# Substitutions in an antibody Fv against the BEN domain of human BEN domain-containing protein 7

Target: GFDVFMPKSQLDSILSNYTRSGSLLFRKLVCAFFDDKTLANSLPNGKRKRGLNDNRKGLDQNIVGAIKVFTEKYCTANHVDKLPGPRDWVQILQDQIKLARRRLKR

Starting Fv, numbered sequentially along each chain: VH: QVQLVQSGAEVKKPGASVKVSCKASGYTFTDYPIHWVRQAPGQGLEWMGYINPYSGSTSYHQNFKDRVTMTRDTSISTAYMELSRLRSDDTAVYYCARLGPGGLDEFFFKIWGQGTTVTVSS VL: DIVMSQSPSSLSASVGDRVTITCKSSQSLLLSMIRSDFLAWYQQKPGKSPKLLIYWASDRASGVPDRFSGSGSGTDFTLTISSLQPEDFATYYCQQDYGYYTFGQGTKLEIK

Computed backbone of the complex, before any changes:
Amino acid sequence: GFDVFMPKSQLDSILSNYTRSGSLLFRKLVCAFFDDKTLANSLPNGKRKRGLNDNRKGLDQNIVGAIKVFTEKYCTANHVDKLPGPRDWVQILQDQIKLARRRLKR
Amino acid sequence: QVQLVQSGAEVKKPGASVKVSCKASGYTFTDYPIHWVRQAPGQGLEWMGYINPYSGSTSYHQNFKDRVTMTRDTSISTAYMELSRLRSDDTAVYYCARLGPGGLDEFFFKIWGQGTTVTVSS
Amino acid sequence: DIVMSQSPSSLSASVGDRVTITCKSSQSLLLSMIRSDFLAWYQQKPGKSPKLLIYWASDRASGVPDRFSGSGSGTDFTLTISSLQPEDFATYYCQQDYGYYTFGQGTKLEIK
């Protein structure tokens, strides 16, 4: 197994600002593990496109997997009705990548 | 403060049903699952299941699935656990319990009702 | 179900003693993301409901005296009372919530 880590105090803070949305929790965890530069240069499924000018990298799938598993467990334990499905996870990552690119331009 | 207050003791005969109530106060009832845990005399704790008070959805431990029904009435902030086809080995104290209020506390039972003794005897 | 095994089943000790209770799970309870475990300890006095003592294996709940400490990770966990007080007479349970909820069979602590 891979060592995916954040301090307890950071996770506690993220959960304390939670608004009963699985997608919001997932987005917050993504932003906690990946900075804007990493997100902006990434593809959500971890695969690199092959092409002459494509230098984008896949996000670390061990980190993405750990975030997904934790979000699912949290939502199940707390009966959050809006648990994202597989298609939604990809869309959420794409949105965060887009937002990170926008933040870097400012 | 946050409280769970349960209905009083019950004495039942084998084959009957019992319905225990758990009234919540001091917080938004629909925000937290209500769990039920029982304890036979001189024995340990046994988790029975939970109800989501917002949706009414339930999850039951396999040992109780065929005999337990958990419901709630959101208008009076009250959860119910009904156990049918009672046997003498269902004699126990029945607790309702809730997870902690936020953050990392949300995974562990911080709030417990006072317990309801159910005695099943002929 | 994840099986939780406590040892010993009962224990007699004197005021001031250091007491150690162990708990073993049938599978790892670790949440690697924060290097903490889905493991709690409860104290229950006769006629009372359980009281949460320790959560995430080592974090003391609010109002719990610092003589209570939890340690361990993965499958092996320990509750320690560093200097036993008369009010610590109780039964102690470990509990996992990695997969639903199961409790250890309990350890009854009697004060000599």
């Amino acid at each position: 197994g891979f060592d995916v880590f954040m301090p307890k105090s950071q996770l506690d803070s993220i959960l304390s600002n939670y608004t009963r949305s699985g997608s919001l929790l997932f987005r917050k965890l993504v932003c906690a593990f990946f900075d804007d530069k990493t997100l902006a240069n990434s593809l959500p499924n971890g695969k690199r496109k092959r092409g002459l000018n494509d230098n984008r990298k896949g996000l670390d799938q061990n980190i993405v997997g750990a975030i997904k598993v934790f979000t699912e467990k949290y939502c199940t334990a707390n009966h959050v009705d809006k648990l994202p499905g597989p298609r939604d996870w990809v869309q959420i990552l794409q949105d965060q990548i887009k937002l990170a690119r926008r933040r870097l331009k400012r | 403060q946050v409280q769970l207050v349960q209905s009083g003791a019950e004495v039942k005969k084998p084959g009957a049903s019992v319905k225990v109530s758990c009234k919540a106060s001091g917080y938004t009832f629909t925000d937290y699952p209500i769990h039920w845990v029982r304890q036979a005399p001189g024995q340990g704790l046994e988790w029975m299941g939970y109800i989501n008070p917002y949706s009414g959805s339930t999850s039951y431990h396999q040992n109780f699935k065929d005999r337990v029904t958990m419901t709630r009435d959101t208008s009076i902030s009250t959860a119910y656990m009904e156990l049918s086809r009672l046997r003498s080995d269902d004699t126990a104290v029945y607790y309702c319990a809730r997870l902690g209020p936020g953050g990392l506390d949300e995974f562990f039972f911080k709030i417990w009702g006072q317990g309801t003794t159910v005695t099943v005897s002929s | 179900d994840i099986v939780m095994s406590q040892s010993p089943s009962s224990l007699s000790a004197s005021v001031g003693d250091r007491v150690t209770i162990t708990c073993k799970s049938s599978q790892s309870l670790l949440l690697s993301m924060i290097r903490s475990d889905f493991l709690a300890w409860y104290q229950q006095k006769p006629g009372k409901s359980p009281k949460l003592l320790i959560y995430w294996a080592s974090d003391r709940a609010s109002g719990v005296p610092d003589r209570f400490s939890g340690s361990g990770s993965g499958t092996d966990f320990t509750l320690t009372i560093s200097s036993l007080q008369p009010e610590d007479f109780a039964t102690y349970y470990c509990q996992q919530d990695y997969g639903y909820y199961t409790f250890g069979q309990g350890t009854k602590l009697e004060i000599k």

All structures and outcomes here were predicted by computation rather than measured.

## Trial 1: VH Tyr50 to Thr, VL Arg35 to Lys, VL Trp56 to Glu

VH Tyr50 lay against target His79, VL Arg35 paired with target Asp3 and touched Phe5, and VL Trp56 grazed target Lys8. The variant came out behind the starting design. It had no reliable pose to explain why.

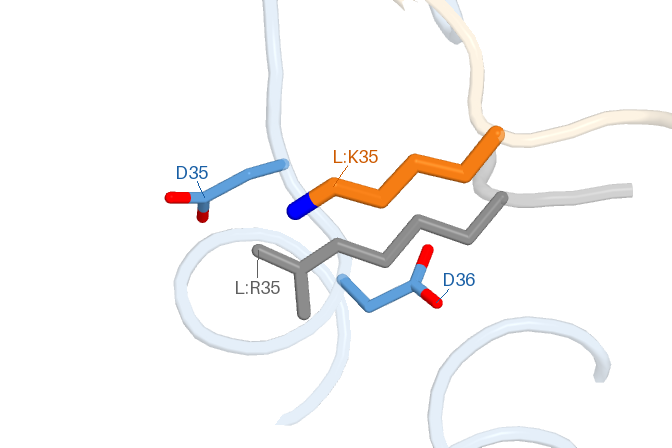
VL Arg35 to Lys near target Asp35 and Asp36, with the old binder overlaid on the new pose (old side chain gray, new orange, target blue). Only one of the repeated predictions is pictured each time, with dashes for its possible hydrogen bonds; some don't hold up in repeat predictions, and the text doesn't count them.

## Trial 2: VH Tyr54 to Arg, VL Met33 to Val

VH Tyr54 had no steady contact, while VL Met33 met target Phe33 and Phe70 and made backbone hydrogen bonds with Val4 and Met6. The calculation disfavored the pair. Placement was uncertain, but valine may be too short to reach those rings.

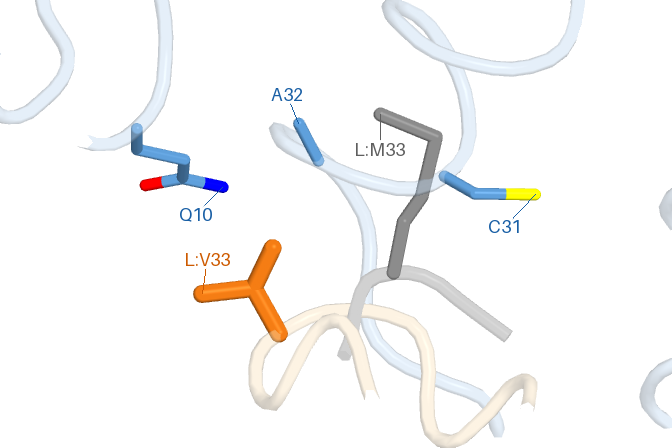
VL Met33 to Val, overlaid on the new pose near target Gln10, Cys31 and Ala32.

## Trial 3: VL Ser32 to Phe, Met33 to Ile, Tyr98 to Asp

VL Ser32 brushed target Val4 and Phe5, beside VL Met33 and its aromatic contacts, and the VL Tyr98 backbone hydrogen-bonded to target Lys73. This set fell behind in the prediction, without a dependable pose. Isoleucine, branched near the backbone like valine, may fit position 33 poorly.

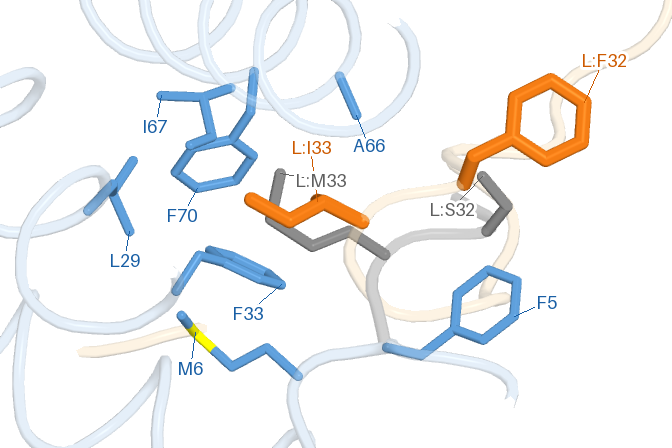
VL Met33 to Ile and Ser32 to Phe, with target Phe5, Phe33 and Phe70.

## Trial 4: VH Tyr54 to Lys, VL Arg35 to His, VL Phe38 to Glu

VH Tyr54 lacked a steady partner, VL Arg35 engaged target Asp3 and Phe5, and VL Phe38 rested on target Lys73. The combination was disfavored. Glutamate could in principle pair with lysine, but no trustworthy pose emerged.

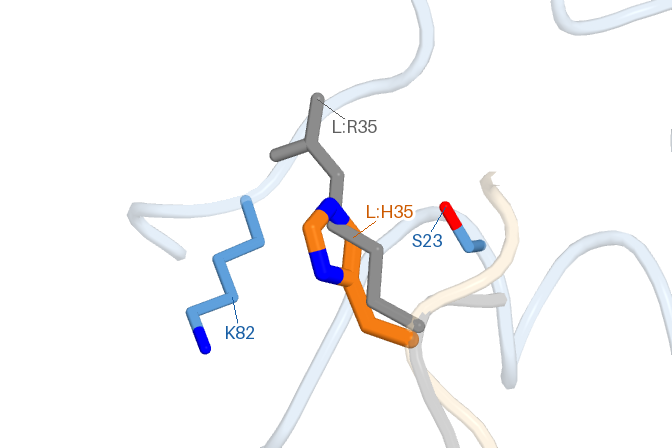
VL Arg35 to His, overlaid on the new pose near target Ser23 and Lys82.

## Trial 5: VH Glu106 to Leu, Phe107 to Asp

VH Glu106 hydrogen-bonded to target Tyr74, and VH Phe107 covered target Leu15, Phe70 and Tyr74. The prediction put the variant behind. Its placement was unresolved, though burying aspartate against that hydrophobic patch would probably be costly.

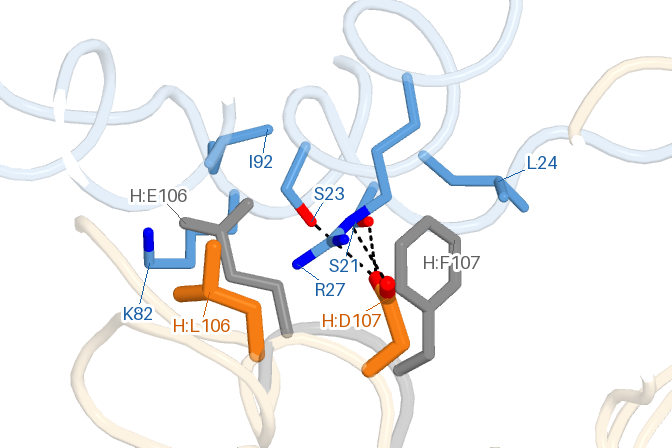
VH Glu106 to Leu and Phe107 to Asp, overlaid on the new pose near target Leu24 and Arg27.

## Trial 6: VH Thr30 to Glu, VL Ser32 to Val, VL Ser36 to Tyr

VH Thr30 made no lasting contact, VL Ser32 skimmed target Val4 and Phe5, and VL Ser36 hydrogen-bonded to target Lys8. These substitutions were disfavored and left the pose uncertain. Tyrosine may have been too bulky beside that lysine.

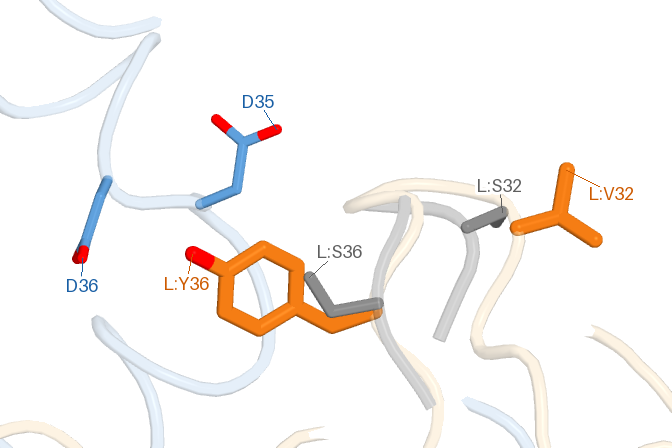
VL Ser36 to Tyr and Ser32 to Val, overlaid on the new pose near target Asp35 and Asp36.

## Trial 7: VL Arg35 to Trp, Tyr98 to Trp

VL Arg35 formed a salt bridge with target Asp3, and the VL Tyr98 backbone bonded to target Lys73. The tryptophans came out behind the starting design, still the current lead. Without a credible pose, the cause remained unclear.

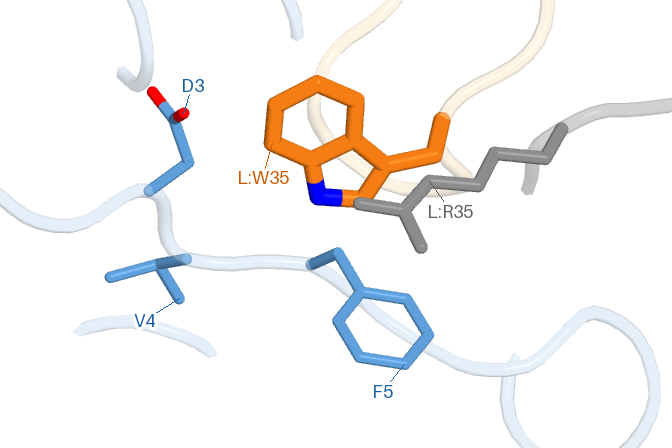
VL Arg35 to Trp, with target Asp3, Val4 and Phe5.

## Trial 8: VH Glu106 to Leu, VL Met33 to Phe

VH Glu106 bonded to target Tyr74, and VL Met33 sat against target Phe33 and Phe70. The calculation favored this pair, which became the current lead.

VH Leu106 touched target Tyr74 and Asn78. VL Phe33 kept the aromatic contacts and the backbone bond to target Met6, and added target Ala66 and Ile67. Its ring plausibly filled the hydrophobic pocket better, although neither substitution was tested alone.

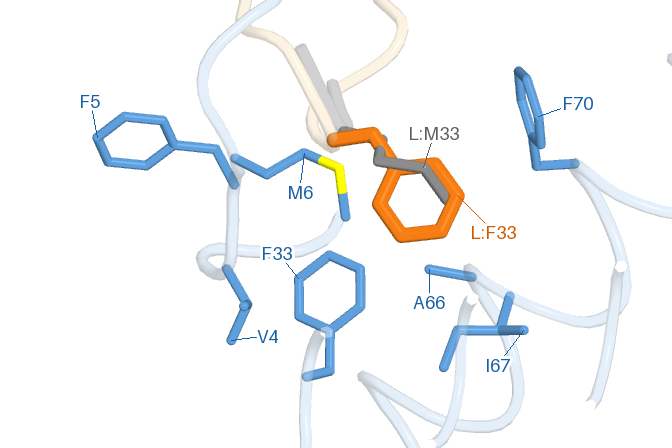
VL Met33 to Phe, with target Phe33, Ala66, Ile67 and Phe70.

## Trial 9: VH Asn52 to His, Gly103 to Val

VH Asn52 hydrogen-bonded to target Asp81 and the His79 backbone, while VH Gly103 grazed target Asp12 and Leu15. The variant came out far behind the current lead and could not be placed reliably. Histidine may have broken asparagine's bonds, or valine may have strained the loop.

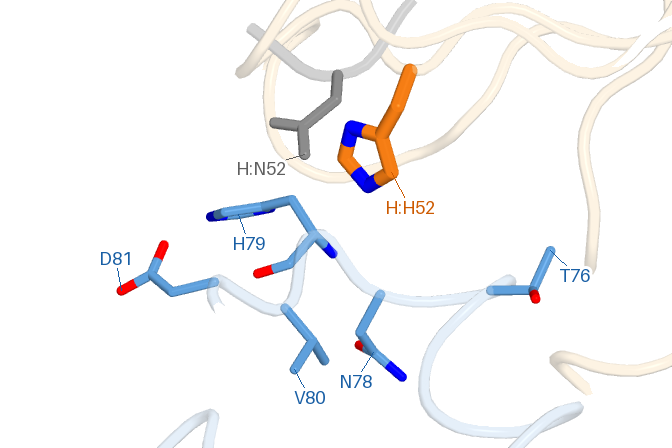
VH Asn52 to His, with target His79 and Asp81.

## Trial 10: VL Ser32 to Arg, Arg35 to Gly

VL Ser32 now touched target Phe2, and VL Arg35 leaned on target Phe5. The prediction was about level, so neither substitution was kept. VL Arg32 bonded to the target's Phe2 backbone and paired with Asp3, perhaps offsetting glycine's fainter contact with Phe5.

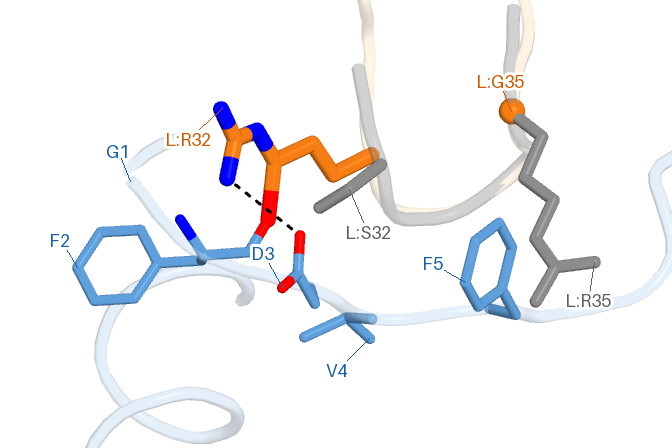
VL Ser32 to Arg and Arg35 to Gly, with target Phe2, Asp3 and Phe5.

## Trial 11: VH Ser55 to His, Leu104 to Arg

VH Ser55 hydrogen-bonded to target Asp81, and VH Leu104 nestled among target Lys8, Leu11 and Asp12. The calculation strongly disfavored the pair and gave no convincing pose. Positive charge beside target Lys8 and Leu11, or loss of the serine bond, could be responsible.

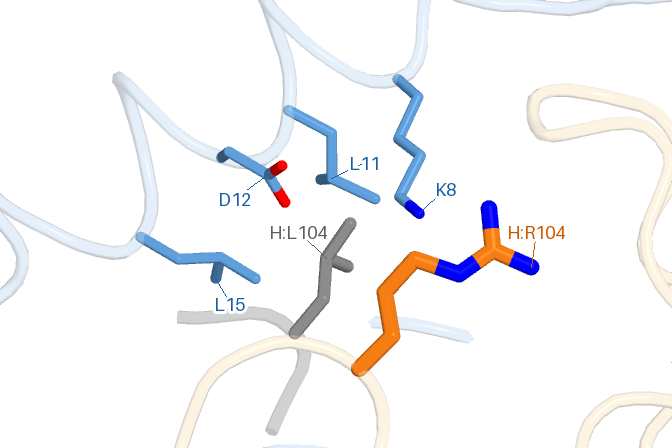
VH Leu104 to Arg, with target Lys8, Leu11 and Asp12.

## Trial 12: VH Leu99 to Met, Pro101 to Tyr

VH Leu99 touched target Ala77, whereas VH Pro101 had no steady partner. This variant finished behind in the prediction. Neither new residue held a contact, suggesting that packing was lost with little in return.

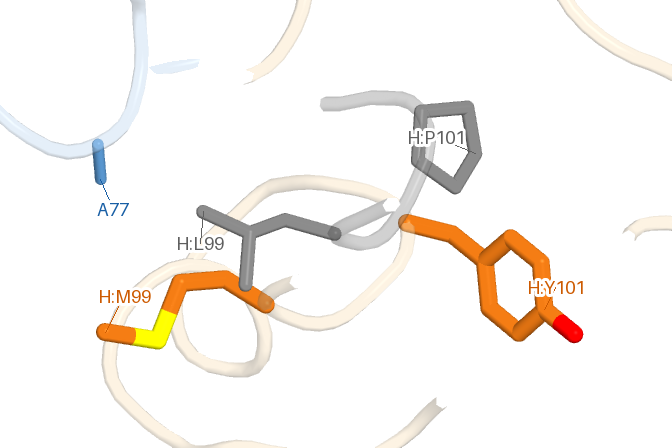
VH Leu99 to Met and Pro101 to Tyr, with target Ala77.

## Trial 13: VH Pro33 to Leu, VL Asp97 to Thr

VH Pro33 lay on target Ala77 and His79, and the VL Asp97 backbone bonded to target Lys73. The pair came out far ahead in the prediction and became the current lead.

VH Leu33 kept proline's partners, VL Thr97 had no steady contact, and VL Tyr98 settled against target Lys73. These modest shifts do not explain so large a gain.

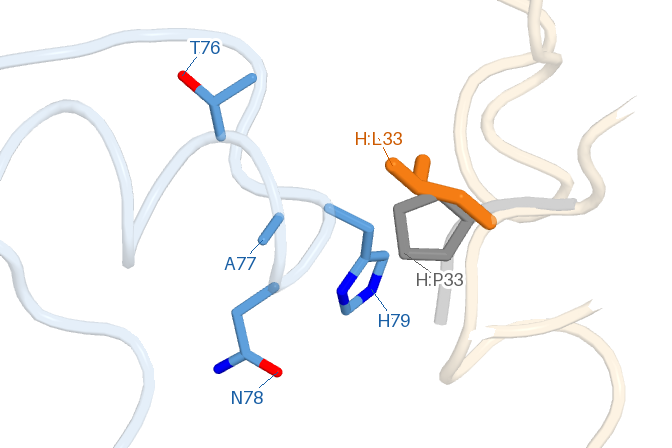
VH Pro33 to Leu, with target Ala77 and His79.

## Trial 14: VL Ser32 to Lys, Phe38 to Trp

VL Ser32 contacted target Phe2, and VL Phe38 target Lys73. The calculation gave a near tie, leaving the current lead unchanged. Both contacts persisted and tryptophan also reached target Phe70, but VH Asp31 lost its salt bridge to target Arg20, possibly cancelling any benefit.

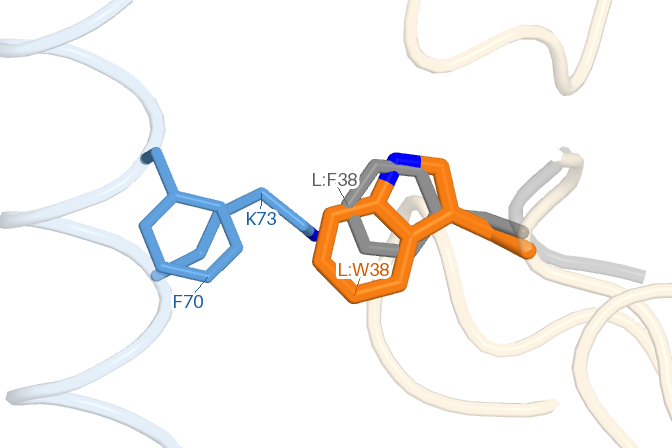
VL Phe38 to Trp, with target Phe70 and Lys73.

## Trial 15: VH Tyr32 to His, VL Phe38 to Trp, VL Tyr98 to Asp

VH Tyr32 had no stable contact, while VL Phe38 and Tyr98 both lay against target Lys73. Slightly favored by the calculation, this variant became the current lead.

VH His32 grazed target His79, VL Trp38 added target Phe70, and VL Asp98 retained the backbone bond to target Lys73. Negative charge near that lysine may have helped, but the small gain cannot be assigned to one substitution.

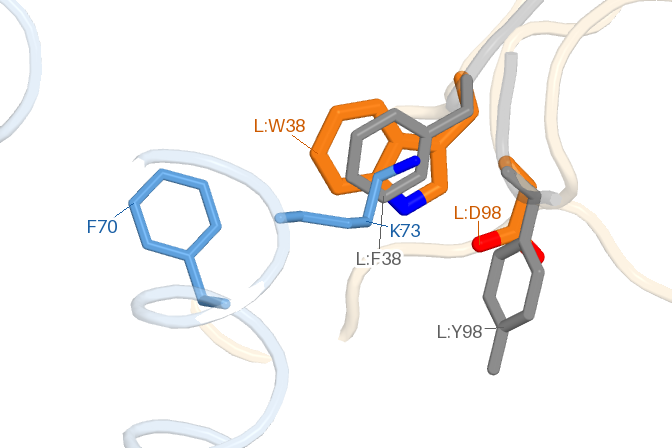
VL Phe38 to Trp and Tyr98 to Asp, with target Phe70 and Lys73.

## Trial 16: VH Gly103 to Asn, VL Arg35 to Phe

VH Gly103 skimmed target Asp12, Leu15 and Ser16, and VL Arg35 rested on target Phe5. The prediction hardly moved, and the current lead stayed. VL Phe35 preserved arginine's packing, and VH Asn103 hydrogen-bonded to target Asp12, Ser16 and Tyr74. Those bonds may only have repaid the cost of displacing water and of contacts lost elsewhere.

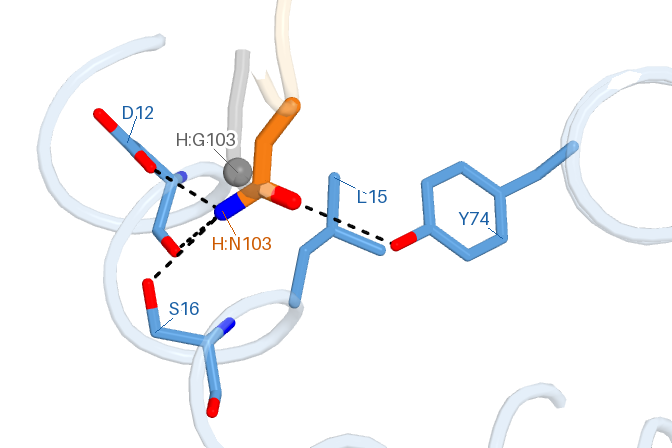
VH Gly103 to Asn, with target Asp12, Ser16 and Tyr74.

## Trial 17: VH Pro101 to Ala, Leu106 to Lys

VH Pro101 had no regular partner, and VH Leu106 touched target Tyr74. The variant drew roughly level and was not kept. Alanine gained no contact, while lysine hydrogen-bonded to target Tyr74 and the Leu15 backbone, suggesting that position 106 also accepts a long polar side chain.

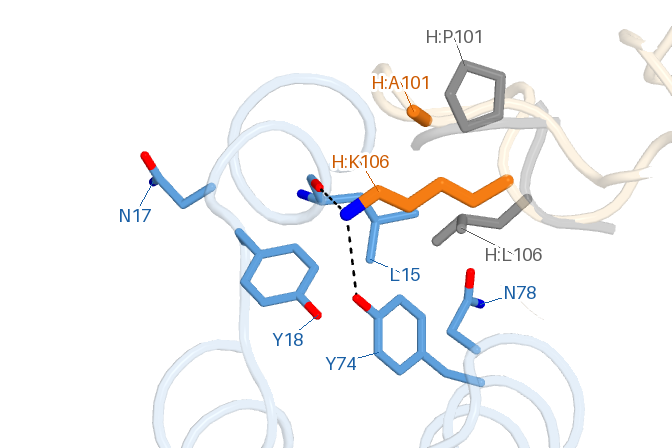
VH Leu106 to Lys and Pro101 to Ala, with target Leu15, Tyr74 and Asn78.

## Trial 18: VH Asp31 to Thr, VL Leu31 to Trp

VH Asp31 paired with target Arg20 and bonded through its backbone to His79, while VL Leu31 met target Phe70. The calculation disfavored the change. Tryptophan additionally reached target Leu11, but threonine offered target Arg20 only a backbone bond, so the lost salt bridge may have mattered more.

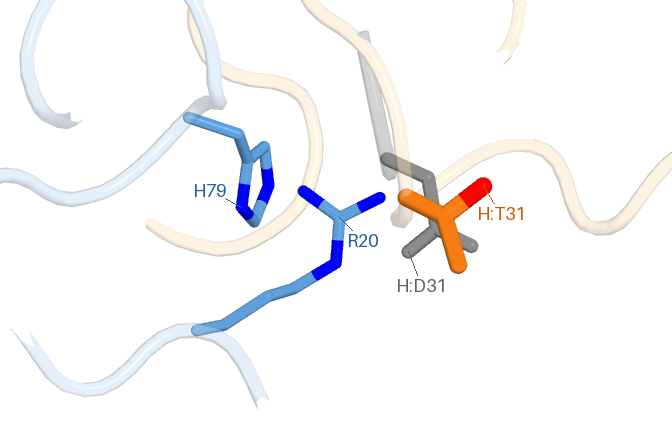
VH Asp31 to Thr, with target Arg20 and His79.

## Trial 19: VH Asp31 to Gln, Ser57 to Lys, Gly103 to Thr

VH Asp31 held target Arg20, VH Ser57 brushed target Asp81, and VH Gly103 grazed the target helix around Asp12. This set came out slightly behind. Threonine bonded to target Asp12, lysine found no steady partner, and glutamine gave up the salt bridge, again a plausible cost.

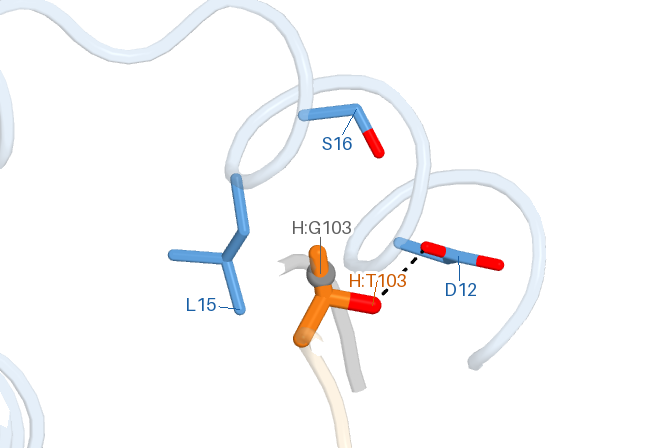
VH Gly103 to Thr, with target Asp12, Leu15 and Ser16.

## The resulting design

The design from trial 15 was best overall, far ahead of the start in the prediction, with a moderately confident interface. It carried VH Tyr32 to His, Pro33 to Leu and Glu106 to Leu, plus VL Met33 to Phe, Phe38 to Trp, Asp97 to Thr and Tyr98 to Asp.

Final Fv: VH: QVQLVQSGAEVKKPGASVKVSCKASGYTFTDHLIHWVRQAPGQGLEWMGYINPYSGSTSYHQNFKDRVTMTRDTSISTAYMELSRLRSDDTAVYYCARLGPGGLDLFFFKIWGQGTTVTVSS VL: DIVMSQSPSSLSASVGDRVTITCKSSQSLLLSFIRSDWLAWYQQKPGKSPKLLIYWASDRASGVPDRFSGSGSGTDFTLTISSLQPEDFATYYCQQTDGYYTFGQGTKLEIK

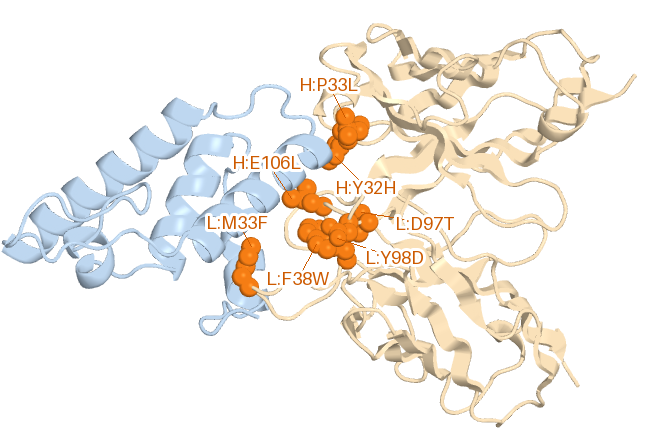
The final complex, with the target pale blue, the binder pale orange and substituted side chains as orange spheres.

## What this target wants

The predictions favored hydrophobic coverage around target Phe70 and Tyr74: aromatic rings at VL 33, VL 38 and VH 107, and leucine at VL 31. Leucine also suited VH 104 against target Leu11, and VH 33 and 99 against target Ala77. Among polar contacts, the favored design had VH Asp31 at target Arg20, VH Asn52 and Ser55 at target Asp81, and VL Ser36 and Asp59 at target Lys8.

Extra hydrogen bonds from VL 32, VH 103 or VH 106 brought no clear predicted advantage. Disfavored variants included those with charge at VH 104 or 107, valine or isoleucine at VL 33, bulkier residues at VH 52, VH 55 or VL 36, or a neutral VH 31. These are the choices to avoid, though each was tested only alongside other substitutions.